Researcher: The target is a DUF695 domain-containing protein from Dyadobacter: MQQYEAYPFVLNEGKTHYHFQSIGKRGVFEKAIEFSPLNDNVYNLALLDFNPETGEYSDDTITDNGDMREVLATVLKIALHFLAQNPYQTVFIQGNSDSRTRLYQIALGKLFPDVQVFLLIKGYRNGQWSDFEPNGSFESFLIGRKLLD

The starting minibinder has 79 residues: FNEYMTVDELVDKAHEATRENDPDKFLEALFYLLIKKLEKPPTPEEREKLRKLRDFASKSPNPRIRRIAKEYLKKILSP

Predicted complex (target, then binder):
Amino acid sequence: MQQYEAYPFVLNEGKTHYHFQSIGKRGVFEKAIEFSPLNDNVYNLALLDFNPETGEYSDDTITDNGDMREVLATVLKIALHFLAQNPYQTVFIQGNSDSRTRLYQIALGKLFPDVQVFLLIKGYRNGQWSDFEPNGSFESFLIGRKLLD
Amino acid sequence: FNEYMTVDELVDKAHEATRENDPDKFLEALFYLLIKKLEKPPTPEEREKLRKLRDFASKSPNPRIRRIAKEYLKKILSP
């Protein structure tokens, strides 16, 4: 992960929201990572953008600030921080598009050699969850910690 | 444990966990050390402290601590 530096981020009260700024060719965009429960043990990770015209965060904005690799590195670092604070939870990640999901696949593949001993990573494809493959083509991901017996 | 702890503080916590025979606390310290490594490569001084931690934990009477030291510190110490 050292190839792309993550942006600094701030954790909000409630410990389920993280904020950071994307700084690139189109200026500064406020971004947030929201963890929301899907069930007792799984949280959805959503990458959100602040819209200054509405005053609201949304997950359907495309900013194209030329820094998506840095943004996704930041998302994955935030996911690791969430798992450090929540060792029994699992994080679900899916891009808002096929291309963003493919970028998550690539980013996870780069991280995998360093973290595979610490994490359980699954990919979803064709109705099934299986072990993450760095060069695979998954539709969504689950990331959790390996726990001691 | 929190994100503001330094590598030195986390190594100290890992030594403490080993002395206390607490493999869960040991693993927690190592997970935060992984996060630190991913942010910035350890300095030569920090690498030496991590090697000393590995050697210390490898001699623990607790088989879970010995296994964690062998497997997890190997990845933290890798280039």
């Amino acid at each position: 992960m050292q190839q792309y530096e993550a942006y600094p981020f701030v954790l909000n009260e409630g410990k389920t929201h993280y904020h950071f700024q994307s700084i690139g060719k189109r200026g500064v965009f406020e971004k947030a990572i929201e963890f929301s429960p899907l069930n007792d043990n799984v949280y959805n990770l959503a990458l959100l953008d602040f819209n200054p015209e509405t005053g609201e965060y949304s997950d359907d904005t495309i900013t194209d600030n030329g820094d998506m690799r840095e943004v996704l590195a930041t998302v994955l670092k935030i996911a690791l921080h969430f798992l450090a604070q929540n060792p029994y939870q699992t994080v679900f990640i899916q891009g808002n598009s096929d291309s963003r999901t493919r970028l998550y696949q690539i980013a996870l593949g780069k991280l995998f050699p360093d973290v595979q001993v610490f994490l359980l990573i699954k990919g979803y494809r064709n109705g099934q969850w299986s072990d993450f493959e760095p060069n695979g083509s998954f539709e969504s991901f689950l990331i959790g910690r390996k726990l001691l017996d | 444990f929190n994100e503001y702890m330094t590598v030195d503080e986390l190594v100290d916590k890992a030594h403490e966990a080993t002395r206390e025979n607490d493999p869960d606390k040991f693993l927690e310290a190592l997970f935060y050390l992984l996060i630190k490594k991913l942010e910035k490569p350890p300095t030569p001084e920090e690498r030496e402290k991590l090697r000393k931690l590995r050697d210390f934990a490898s001699k623990s009477p607790n088989p879970r601590i010995r296994r964690i030291a062998k497997e997890y510190l190997k990845k933290i110490l890798s280039p």

Where do they meet?

Modeller: Binder helix 2 lies against target L80, H81, A84 and F118, with charged K77, D114 and R145 around them. Binder helix 4 reaches target V117, F118 and L148. All structures and outcomes here are computed, not measured.

Researcher: In helix 2, E28 and E39 form salt bridges with target R145 and K77, respectively. Is E28T+E39S predicted to be the better binder?

Modeller: Yes, predicted better, so it becomes the incumbent, the design that further swaps build on. T28 and S39 hydrogen-bond to the same partners, and binder F31 gains target L80. Shorter polar side chains may let the helix settle better, though neither swap is isolated.

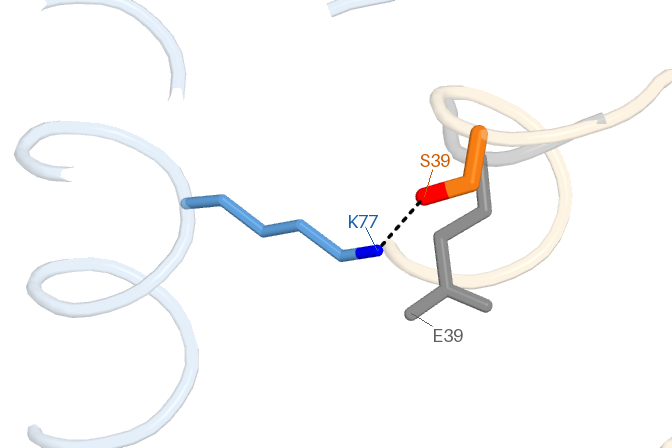
E39S beside target K77, with the old side chain gray, the new one orange and target residues blue. Only one of the repeated predictions is pictured each time, with dashes for its possible hydrogen bonds; a bond that most other predictions lack is treated as absent in the text.

Researcher: Binder loop residue Y4 only grazes target F9 and V10. Should I worry about Y4N?

Modeller: No, it seems to leave predicted binding alone, and the incumbent stays. N4 has no lasting target contact, so the ring probably contributes little.

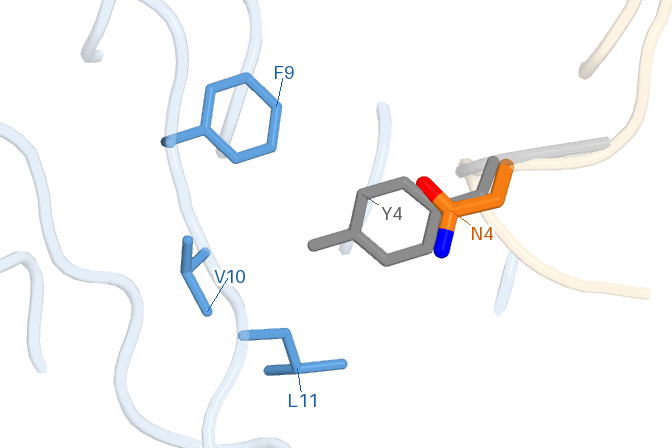
Y4N near target F9, V10 and L11.

Researcher: F31 in helix 2 sits among target L80, L83, A84, F118, L119 and R145. Does F31Y damage the interface?

Modeller: Yes, binding is predicted to suffer, so F31 stays. Y31 hydrogen-bonds to the target's L80 backbone but loses F118 and L119. Burying a hydroxyl in this mostly greasy pocket probably costs more than the bond repays.

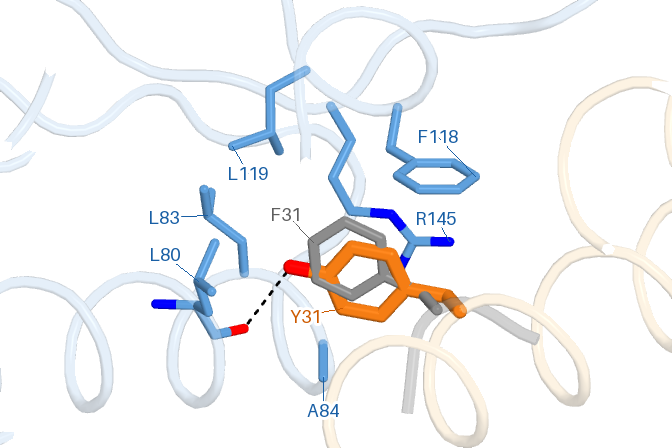
F31Y among target L80, A84, F118 and L119.

Researcher: In helix 2, I35 touches target L80 and H81, and L38 touches target L111 and D114. Loop residue K40 is free of the target, while R67 in helix 4 bonds to its D149 backbone. Gain, loss or no change from I35Y+L38T+K40Y+R67K?

Modeller: A large predicted loss. Y35 trades target H81 for K77, T38 exchanges its packing for a backbone hydrogen bond to target Q3, and K67 just brushes target L148. Y40 stays free. Disrupted hydrophobic packing along helix 2 is a plausible cause.

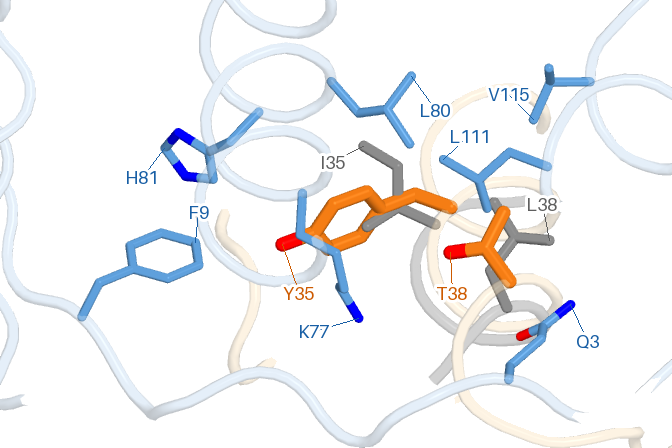
L38T and I35Y with target Q3, K77, L80 and L111.

Researcher: The incumbent still has I35 against target L80 and H81, while nearby binder K37 lacks a steady partner. Is I35F+K37S better, worse or a tie?

Modeller: Predicted far worse. F35 adds target K77 and S37 skims target M1, but binder F31 loses target F118 and binder L38 loses target L111. The larger ring may push its neighbours out of place.

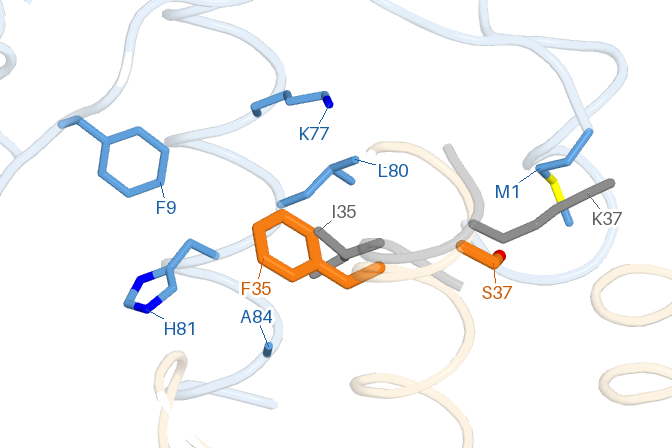
I35F and K37S with target M1, K77, L80 and H81.

Researcher: Binder loop residue E3 rests on target H81, and D24 in helix 2 grazes target Y88. Is E3I+D24E predicted to bind better?

Modeller: No, predicted comparable, so neither is kept. I3 adds target F9, while E24 hydrogen-bonds to target Y88 and touches L148. The added contacts bring no evident benefit.

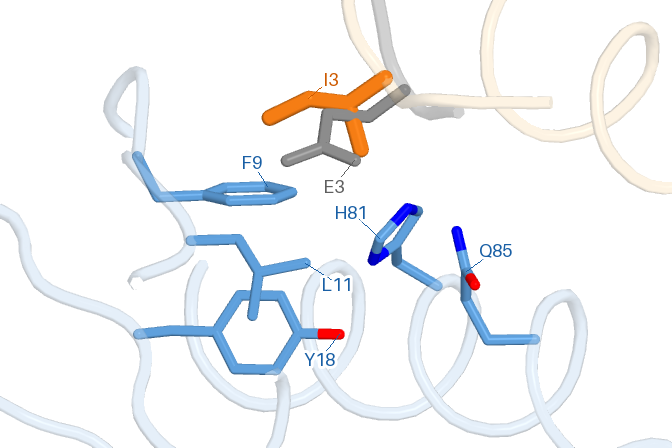
E3I near target F9 and H81.

Researcher: In helix 2, D24 grazes target Y88, L27 touches target L147, and L38 touches target L111 and D114. K75 in helix 4 lies along target D114, V117 and F118, bonding to the P113 backbone. Should I worry about D24H+L27F+L38M+K75V?

Modeller: Yes, binding is predicted to worsen sharply. H24 and F27 both reach target L148, with F27 also meeting target F118 and R145. M38 trades target D114 for L80, and V75 keeps only target V117 and F118. The new rings may crowd the target's tail, but no single swap can be blamed.

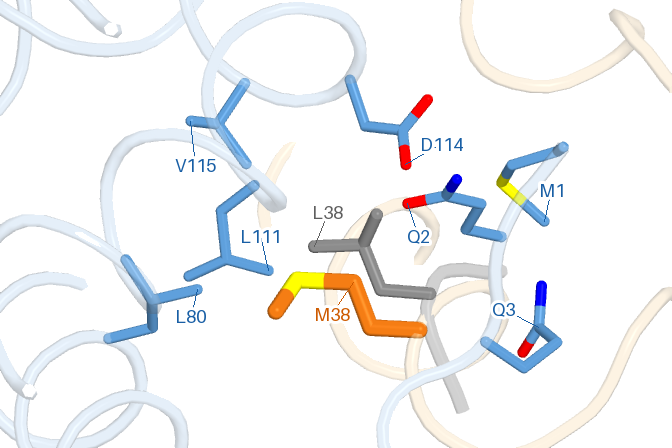
L38M with target L80, L111 and D114.

Researcher: L34 in helix 2 leans on target F118. Can you tell me whether L34M damages the interface?

Modeller: No, it is expected to benefit binding, and this becomes the incumbent. M34 keeps target F118, binder L38 gains target V115, and binder R64 gains target L148 and D149. Flexible methionine may ease the surrounding fit.

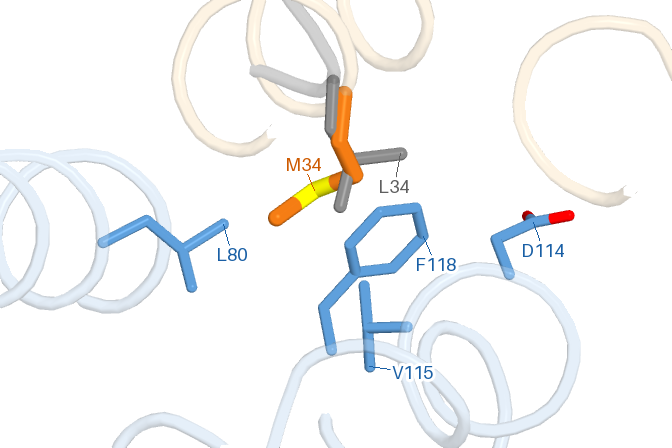
L34M beside target V115 and F118.

Researcher: Binder E3 still rests on target H81. Gain, loss or no change from E3I alone?

Modeller: A predicted loss, so it is dropped. I3 again adds target F9, while binder R64 loses a hydrogen bond to the target's L147 backbone. The contacts don't clearly explain why this differs from the earlier tie, which has E24 and L34 in the binder.

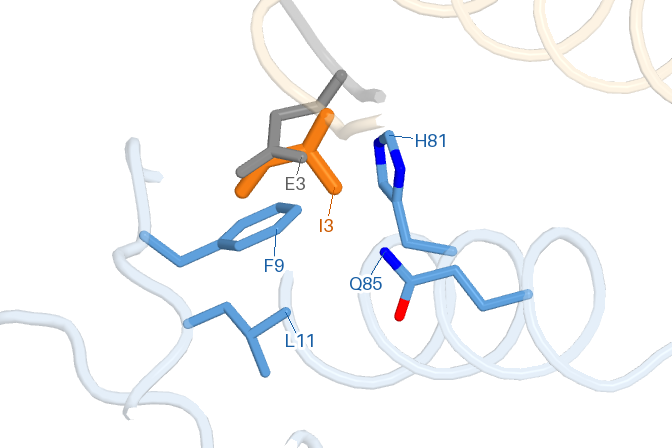
E3I with target F9, L11, H81 and Q85.

Researcher: Binder E3, L27 and M34 touch target H81, L147 and F118, respectively, and binder K75 contacts target P113, D114, V117 and F118. How would you tag E3M+L27E+M34L+K75V: better, worse or tie?

Modeller: Predicted better, making it the incumbent, with leucine back at 34 and still on target F118. M3 spreads across target F9, V10, L11, Y18 and H81. E27 keeps target L147 and bonds to the L148 backbone, while V75 touches target D114 and F118. Unbranched methionine may fill a patch that isoleucine only partly reaches, though the credit belongs to the whole set.

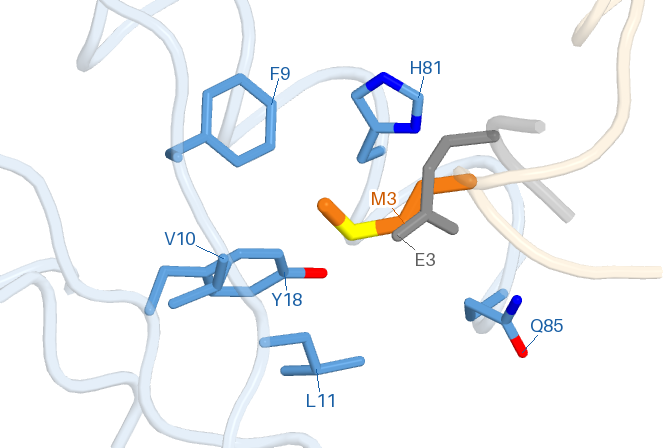
E3M among target F9, V10, L11, Y18 and H81.

Researcher: Binder E27 now holds target L147 and L148, and binder F31 contacts target L80, A84, L119 and R145. Is E27Y+F31W predicted to be the better binder?

Modeller: No, predicted far worse. Y27 shifts to target R145 and the K146 backbone. W31 adds target F118 and bonds to the L80 backbone, while binder R64 lets go of target L148 and D149. The bulkier pair may displace the target's tail.

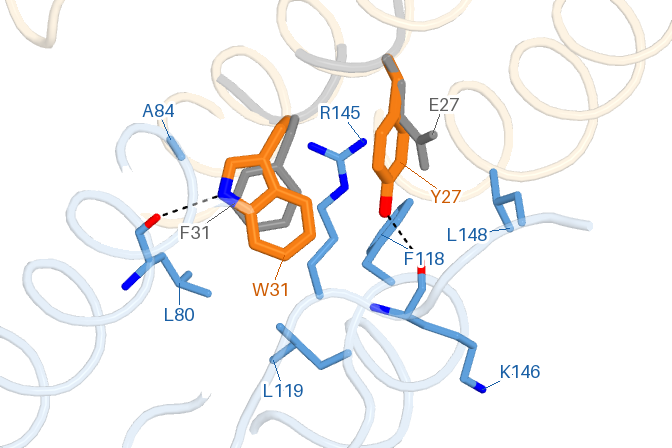
F31W and E27Y with target L80, F118, R145 and K146.

Researcher: R67 in helix 4 touches target L148 and forms a salt bridge with D149. Should I worry about R67V?

Modeller: No, predicted binding is about the same, and the incumbent stands. V67 scarcely reaches target L148, and the bridge is gone. A charge pair at a chain end, probably exposed to water, may be worth little.

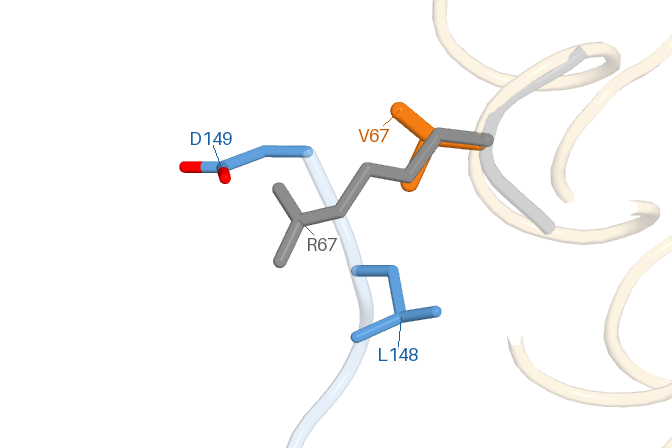
R67V near target L148 and D149.

Researcher: Binder loop residue N2 grazes target Q85, and F31 fills its pocket. Binder Y32 lies on target H81 and A84 and bonds to Q85, while binder V75 touches target D114 and F118. Does N2F+F31Y+Y32R+V75M damage the interface?

Modeller: Yes, modelled binding suffers. F2 finds no stable partner, and M75 keeps valine's contacts. Y31 again bonds to the target's L80 backbone and loses L119, while R32 only skims target A84 and Q85. F31Y is unfavourable alone, so it probably contributes, as may losing the ring at 32.

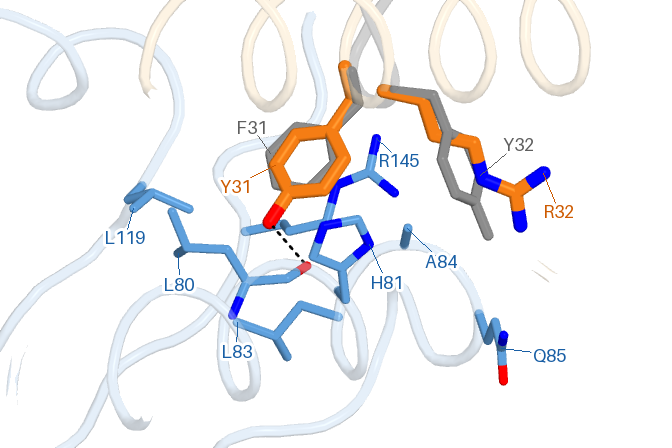
F31Y and Y32R with target L80, H81, A84 and Q85.

Researcher: Binder E27 holds target L147 and L148, and Y72 in helix 4 touches target F118 and L148. Binder loop residues K40 and P79 have no steady contacts. Gain, loss or no change from E27D+K40R+Y72W+P79V?

Modeller: A large predicted loss. D27 turns to a salt bridge with target R145, while R40 and V79 remain unengaged. W72 keeps tyrosine's partners, but binder E71 loses target F118. A shorter reach at 27 or extra bulk at 72 could be responsible.

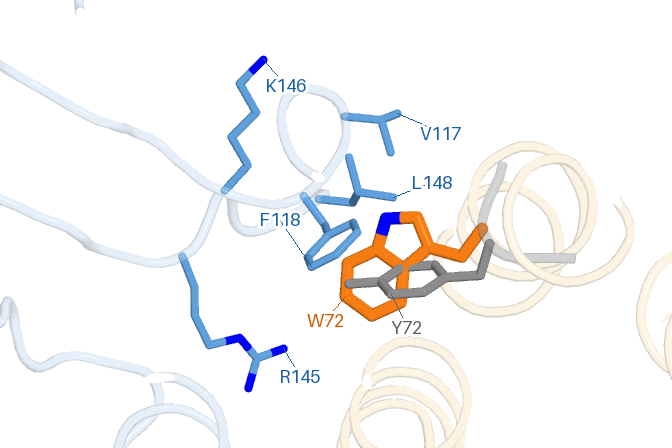
Y72W with target F118 and L148.

Researcher: In the incumbent, Y4 hydrogen-bonds to the target's L11 backbone. Is Y4D better, worse or a tie?

Modeller: A predicted tie, so Y4 stays. D4 makes no lasting contact, and binder F1 and Y32 lose their bonds to target Q85. Those hydrogen bonds appear dispensable.

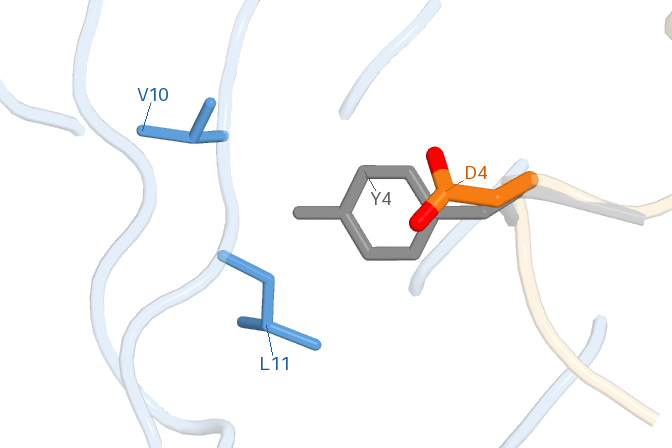
Y4D near target V10 and L11.

Researcher: In helix 2, L34 meets target F118, and I35 meets target K77, L80 and H81. Is L34E+I35W predicted to bind better?

Modeller: No, predicted far worse. E34 still touches target F118, while W35 loses target H81 and reaches M1 and L111. A charge against a hydrophobic surface and an oversized ring are both plausible causes.

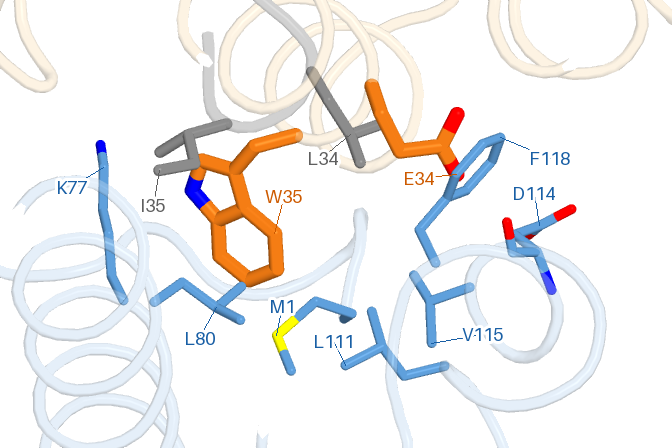
I35W and L34E with target M1, L80, L111 and F118.

Researcher: Which design is best overall?

Modeller: The one carrying E3M+L27E+E28T+E39S+K75V. It is predicted to bind far better than the start, with a confidently modelled interface: FNMYMTVDELVDKAHEATRENDPDKFETALFYLLIKKLSKPPTPEEREKLRKLRDFASKSPNPRIRRIAKEYLKVILSP

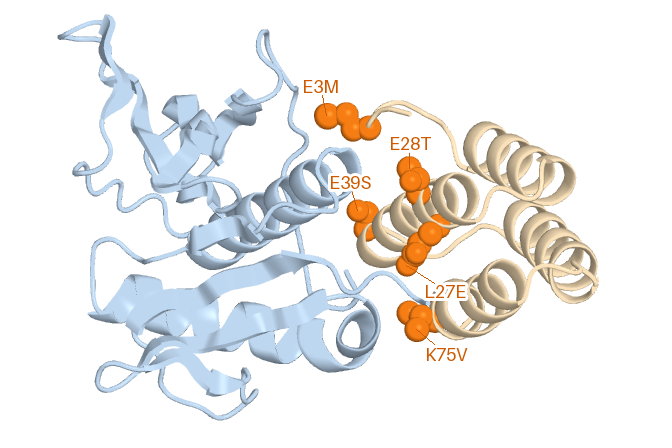
The final complex, with the target pale blue, the binder pale orange and side chains that differ from the start as orange spheres.

Researcher: What does this target want from a binder?

Modeller: The predictions favor a hydrophobic helix 2 face against target L80, H81, A84, L111 and F118: phenylalanine at 31, leucine or methionine at 34, isoleucine at 35 and leucine at 38. Binder Y32 and Y72 flank that core. Within combined swaps, they also favor methionine at 3 for the target's F9 patch, glutamate at 27 for its tail, small polar residues at 28 and 39, and valine at 75.

Binder positions 4 and 67 tolerate the swaps tried. Avoid tyrosine at 31, and be wary of tryptophan at 31 or 72, aromatics at 35 and charge at 34, though those appear only alongside other swaps. Preserving the core's fit seems to matter more than adding contacts.